An arginine flanked by glutamates and small hydrophobic side chains stands on the β-sheet of hydroxyphenylacetyl-CoA thioesterase PaaI, the target of this antibody Fv. All structures and binding outcomes here are computer predictions rather than measurements.

Target: MFDDDRASRALGIELVETGSGFALARMRITDAMVNGHGIAHGGYIFLLADTTFACACNSHGPTTVAARADITFMRPVRVGDLLVARAEERTRFGRSGIYDVSVHRDDEPIAEFRGHSRTLNGSSENQSEGAKP

Starting antibody: VH: EVQLVQSGAEVKKPGESLKISCKGSGYKFANRYLGWVRQMPGKGLEWMGYIYPHLSSTRYSEKFKVQVTISADKSISTAYLQWSSLKASDTAMYYCARLRVTSNPFTYFDVWGQGTLVTVSS VL: DIVMTQTPLSLSVTPGQPASISCRSSQSLLSKIGKNPLHWYLQKPGQSPQLLIYEVSNRFSGVPDRFSGSGSGTDFTLKISRVEAEDVGVYYCMQSRGGLFTFGQGTKVEIK

The predicted pose of the binder on its target:
């Protein structure tokens, strides 16, 4: 899945590992990502978090897509910053999942993301219709 | 100086509840993942789970997932490990430990608490 | 779960002699970026564990250069070039692949 994600690869998003509802990715902020003050546009940070979330929810095997996502931007980032995104499954219920993604520069959080996933093609572990968005 | 200071030793009976604590100082507590590790008498180390206090996000070892609850109160820089009903097999030393989250891509425990001995006996 | 197996489980070493500890994983630890999430800890008698080596071969701050780590995939080794009295304790390898942590059984190192 990630190997075919041209948008993520074009931004230099590097998948470090994935599995069991977990994913770890990183991305360096480039000149192309910043405004005139050298501050990265939030959309790039969102895409890093969203890609990492997608890898985590798809790590179980069944095709799973985003149903909802929200992000809190905590600190600005600049050219040369290396961001690390860590996606972790909070829970699964029916075809749905909730994942938290922390984004750090070194040991400092710069953004926080929550994704809600939905598994497609009805072979999910729990096929409860009440758990679907 | 970074420190993790754990609550004192506990002597309990089977069926009782227990909540032990780990207080972090010398760093921004909410910014770092914090894990719990069990060591049964004369045995090795077992990871139980961790928490990211900023989001209250937890992850558990499958073995411990239904046996304990991990929580944190970031307003007092404290994480907790909690049992609703202790068993004699819960007798062990329990460590909290801070996880590193950096561009070195993997996590590992870099600072450890002193341990909390929990004894559960009838 | 990934099982980590250490050998030997116990070592008795004359001071100044080398020691070698093996750690094997039930699955390859090699990540998509070619690195292995394998770490080494020392628990000295009566103390909490302390980090020695992270990511196979990187010594943590303050760790003497007589400690070295090597390996990849499923086979990893910690070496102590010259064992000193302060090196007594139980050595654990730990893998952190997928954000799930598994320790080896431990290797007790004693001075003869």
């Amino acid at each position: 899945m990630f190997d075919d994600d041209r948008a993520s690869r074009a931004l230099g998003i590097e998948l470090v590992e994935t599995g069991s509802g977990f994913a770890l990715a990183r991305m360096r902020i480039t000149d192309a990502m910043v405004n005139g003050h050298g501050i990265a546009h939030g959309g790039y940070i969102f895409l890093l978090a969203d890609t990492t979330f997608a890898c985590a929810c798809n790590s179980h095997g069944p095709t799973t897509v985003a149903a909802r996502a929200d992000i809190t931007f905590m600190r600005p980032v600049r050219v040369g910053d290396l961001l690390v995104a860590r996606a972790e499954e909070r829970t699964r219920f029916g075809r749905s999942g909730i994942y938290d993604v922390s984004v750090h520069r070194d040991d400092e959080p710069i953004a926080e993301f929550r994704g809600h996933s939905r598994t497609l093609n009805g072979s999910s572990e729990n096929q409860s219709e009440g758990a679907k968005p | 100086e970074v420190q993790l200071v754990q609550s004192g030793a506990e002597v309990k009976k089977p069926g009782e509840s227990l909540k032990i604590s780990c207080k972090g100082s010398g760093y921004k507590f909410a910014n770092r993942y914090l894990g719990w590790v069990r060591q049964m008498p004369g045995k090795g180390l077992e990871w139980m789970g961790y928490i990211y206090p900023h989001l209250s996000s937890t992850r558990y070892s499958e073995k411990f997932k239904v046996q304990v609850t991990i929580s944190a109160d970031k307003s007092i820089s404290t994480a907790y490990l909690q049992w609703s009903s202790l068993k004699a097999s819960d007798t062990a030393m329990y460590y909290c430990a801070r996880l590193r989250v950096t561009s070195n891509p993997f996590t590992y425990f870099d600072v450890w608490g002193q341990g909390t001995l929990v004894t559960v006996s009838s | 779960d990934i099982v980590m197996t250490q050998t030997p489980l116990s070592l008795s070493v004359t001071p100044g002699q080398p020691a070698s500890i093996s750690c094997r994983s039930s699955q390859s630890l090699l990540s998509k970026i070619g690195k292995n999430p394998l770490h080494w800890y020392l628990q000295k008698p009566g103390q909490s564990p302390q980090l020695l080596i992270y990511e196979v071969s990187n010594r943590f701050s303050g760790v003497p250069d007589r400690f070295s780590g090597s390996g990849s995939g499923t086979d990893f080794t910690l070496k102590i070039s010259r064992v000193e009295a302060e090196d007594v304790g139980v050595y654990y390898c730990m893998q952190s692949r997928g954000g799930l942590f598994t320790f080896g059984q431990g290797t007790k190192v004693e001075i003869k």

That arginine is target R86. Numbering runs sequentially along each chain.

Does heavy-chain S56R/F106R tend to improve or spoil predicted binding?

It tends to spoil it. Heavy-chain position 56 loses its backbone hydrogen bond to target R90. In CDR-H3, a ring resting on target V16 and E17 gives way to an arginine with no lasting partner. Either replacement could be responsible, and neither is kept.

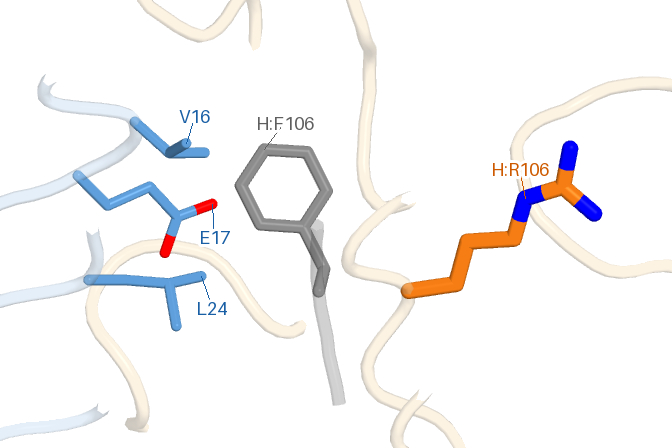
Heavy-chain F106R near target V16, E17 and L24, with the old side chain gray, the new one orange and target residues blue. Each close-up shows one of several predicted models, with close polar atoms joined by dashes; the discussion ignores those that don't recur across predictions.

Does the heavy-chain R32K/F106G mutant gain or lose affinity?

Neither, by prediction, so the starting design stays. The CDR-H1 lysine preserves the salt bridge to target D107 and adds one to E108, perhaps offsetting the ring's lost contact with target V16 and E17.

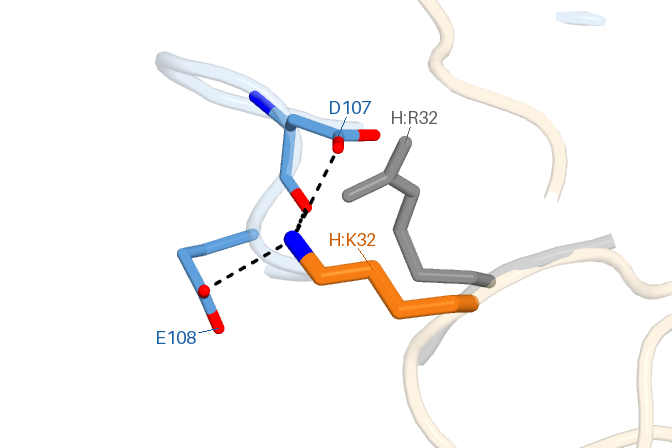
Heavy-chain R32K beside target D107 and E108.

What happens when the antibody carries heavy-chain Y33F and light-chain S96R?

Predicted binding stays about level, and the pair is dropped. Without its hydroxyl, the CDR-H1 ring still lies against target R86 but cannot hydrogen-bond to E88 or S102. The CDR-L3 arginine forms a salt bridge with target E17, which may compensate.

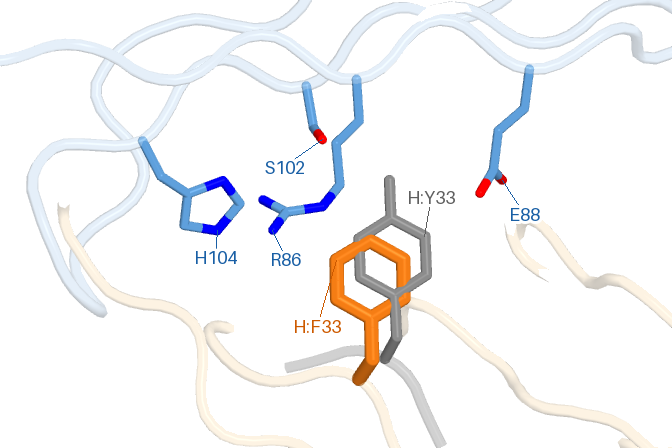
Heavy-chain Y33F among target R86, E88, S102 and H104.

What would you anticipate from heavy-chain T107L?

A predicted improvement, making this the best design so far. Both CDR-H3 side chains touch target R86, but leucine may better cover the arginine's nonpolar stem. Heavy-chain N104 also gains a hydrogen bond to target R26, although those to target E88 from heavy-chain Y33 and to target D100 from heavy-chain S57 disappear.

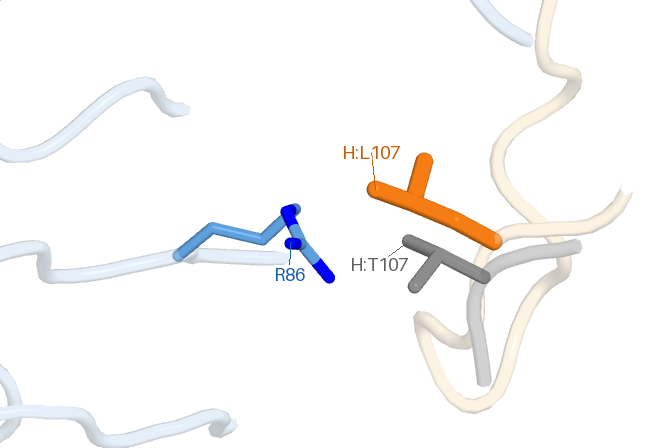
Heavy-chain T107L beside target R86.

Is light-chain K32F/R97K expected to help or harm binding?

It is expected to help, and both replacements carry forward. The CDR-L1 phenylalanine retains the backbone pairing with target V16 and extends contact from L15 and V16 to E17 and T18. The CDR-L3 lysine largely lets go of target E17. Broader coverage of this strand is a plausible cause, though neither replacement is tested alone.

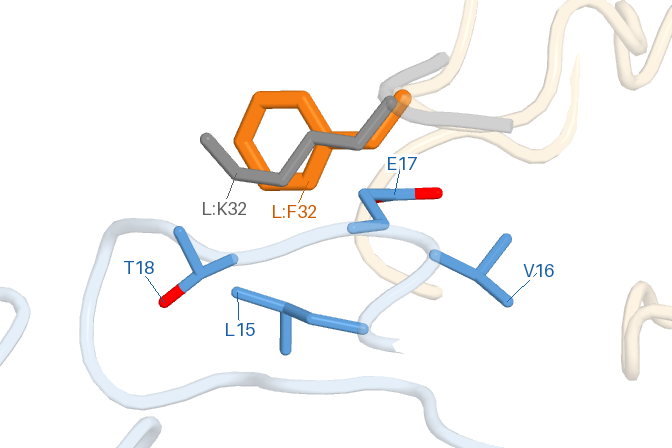
Light-chain K32F along target L15, V16, E17 and T18.

Does light-chain F32Y raise or lower affinity?

Modelled affinity hardly moves, so phenylalanine stays. Tyrosine covers target L15 through E17 similarly and trades packing against T18 for a hydrogen bond, suggesting that either ring suits this strand.

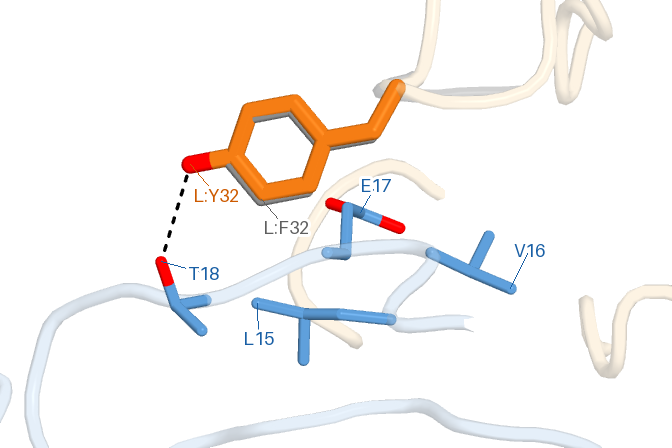
Light-chain F32Y along target L15, V16, E17 and T18.

How does binding respond to heavy-chain T102I/L107E?

It is predicted to deteriorate sharply, and the mutant is discarded. Heavy-chain position 102 only grazes the target before and after. The glutamate adds a salt bridge to target R86, where leucine simply packs, but CDR-H3 loses hydrogen bonds to target R26 and R86. A disturbed loop, or the cost of stripping water from a charge, may outweigh the new pairing.

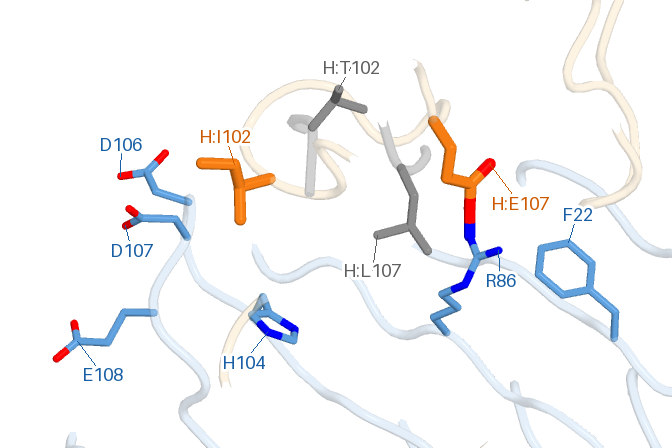
Heavy-chain T102I/L107E with target residues including R86, D106 and D107.

What outcome would you expect from heavy-chain H54L/P105G?

Better predicted binding, so both join the best design so far. The CDR-H2 leucine stays against target M74 and exchanges E112 for P109, a nonpolar neighbor that may suit it better. The glycine gives up proline's packing on target L24, V84 and R86 but keeps the backbone hydrogen bond to R86. Heavy-chain Y33 and V101 gain interactions with that arginine, so the loops may settle more closely around it. The two replacements' effects cannot be separated.

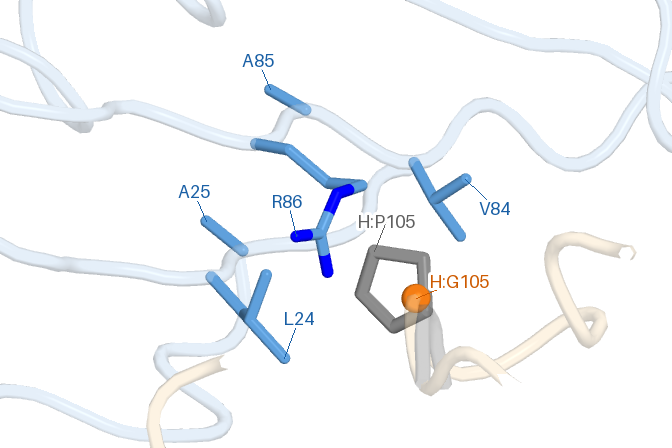
Heavy-chain P105G near target L24, V84 and R86.

Does heavy-chain S56T with light-chain P37L improve or spoil binding?

The pair is predicted to spoil it and is set aside. Where the old residues scarcely reach the target, threonine makes a backbone hydrogen bond to R90 and leucine meets E17. However, heavy-chain F106 loses target E17, perhaps through crowding, while heavy-chain V101 loses target R86 and heavy-chain R32 loses its hydrogen bond to target D107's backbone.

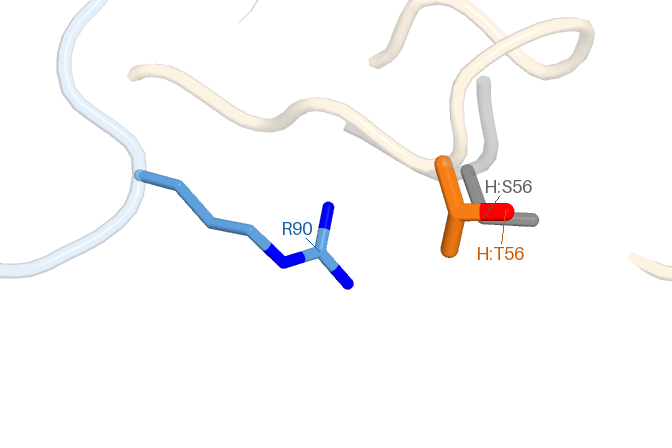
Heavy-chain S56T beside target R90.

Is affinity gained or lost with heavy-chain N104V and light-chain G99V?

Computed affinity is essentially unchanged, and neither is retained. The heavy-chain valine swaps a hydrogen bond to target R26 for packing on V16 and R26. The light-chain valine reaches target F22 and E88, where glycine makes little contact. These gains may be cancelled as heavy-chain Y33 and V101 disengage from target R86.

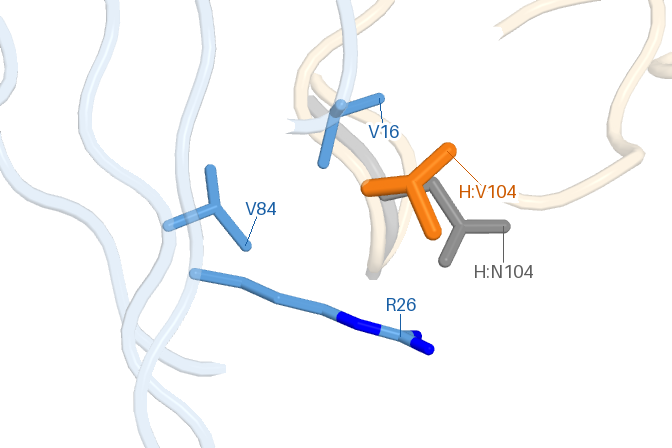
Heavy-chain N104V near target V16, R26 and V84.

What becomes of binding with light-chain S31G?

It probably stays level, according to the prediction, and serine remains. Glycine gives up most of this CDR-L1 residue's contact with target V16, which apparently contributes little.

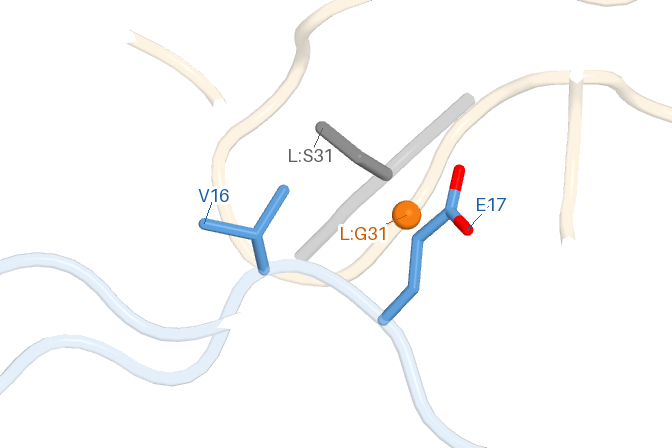
Light-chain S31G beside target V16 and E17.

If you tried heavy-chain R32H/L55I, what would you anticipate?

Essentially no change in predicted binding, so neither carries forward. Histidine hydrogen-bonds to target D107 without arginine's salt bridge. Isoleucine keeps leucine's contact with target E112 and adds D100, but loses the backbone hydrogen bond to R90. The exchanges may roughly balance.

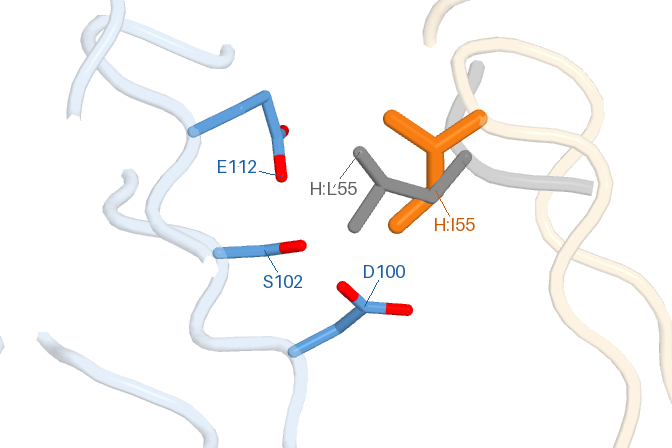
Heavy-chain L55I near target D100, S102 and E112.

Does heavy-chain S56I tend to strengthen or weaken predicted binding?

It seems to do neither, and serine stays. A glancing contact with target R90 becomes a backbone hydrogen bond, as with threonine, so that bond alone appears to offer little.

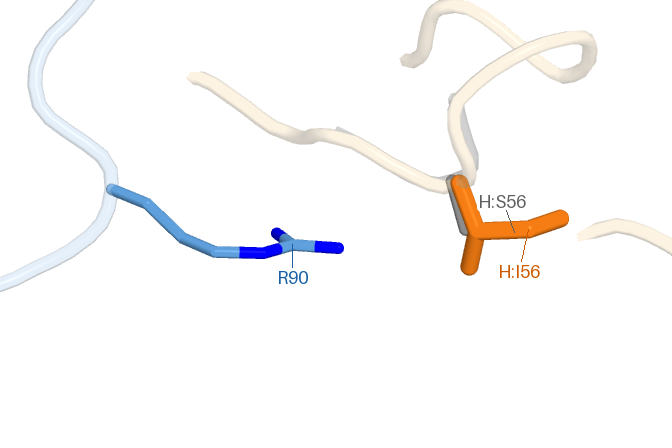
Heavy-chain S56I beside target R90.

Does the heavy-chain Y33T/L54R mutant gain or lose affinity?

It loses predicted affinity and is dropped. The arginine keeps target M74 and trades P109 for a salt bridge with E112, while threonine forfeits tyrosine's hold on target R86 and S102. Heavy-chain Y50 and V101 also lose interactions with target R86. Since phenylalanine is tolerated in the earlier pair, the missing ring may matter, but either replacement could contribute.

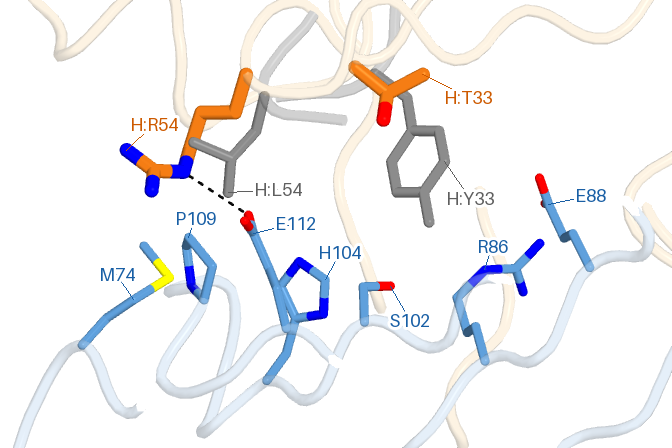
Heavy-chain Y33T/L54R with target residues including M74, R86, S102, P109 and E112.

The best design overall combines heavy-chain H54L/P105G/T107L with light-chain K32F/R97K. Its interface is modelled with confidence, and its predicted binding is far better than the starting antibody's.

Final antibody: VH: EVQLVQSGAEVKKPGESLKISCKGSGYKFANRYLGWVRQMPGKGLEWMGYIYPLLSSTRYSEKFKVQVTISADKSISTAYLQWSSLKASDTAMYYCARLRVTSNGFLYFDVWGQGTLVTVSS VL: DIVMTQTPLSLSVTPGQPASISCRSSQSLLSFIGKNPLHWYLQKPGQSPQLLIYEVSNRFSGVPDRFSGSGSGTDFTLKISRVEAEDVGVYYCMQSKGGLFTFGQGTKVEIK

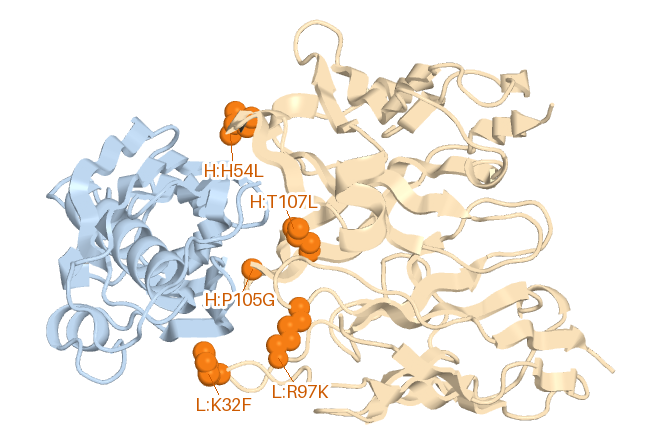
The final complex, with the target pale blue, the antibody pale orange and side chains that differ from the start as orange spheres.

What, then, does this target want from a binder?

The predictions favor surrounding target R86 with an aromatic ring at heavy-chain 33, nonpolar side chains at heavy-chain 101 and 107, and hydrogen bonds from heavy-chain Y50 and the G105 backbone. They also favor phenylalanine or tyrosine at light-chain 32 along target L15 to T18, leucine at heavy-chain 54 against target M74 and P109, and a positive or hydrogen-bonding side chain at heavy-chain 32 facing target D107.

On evidence from paired replacements, they discourage glutamate at heavy-chain 107, arginine at heavy-chain 54, 56 or 106, leucine at light-chain 37, and removing the ring at heavy-chain 33. An added salt bridge is not enough to improve predicted binding here when existing packing or hydrogen bonds give way.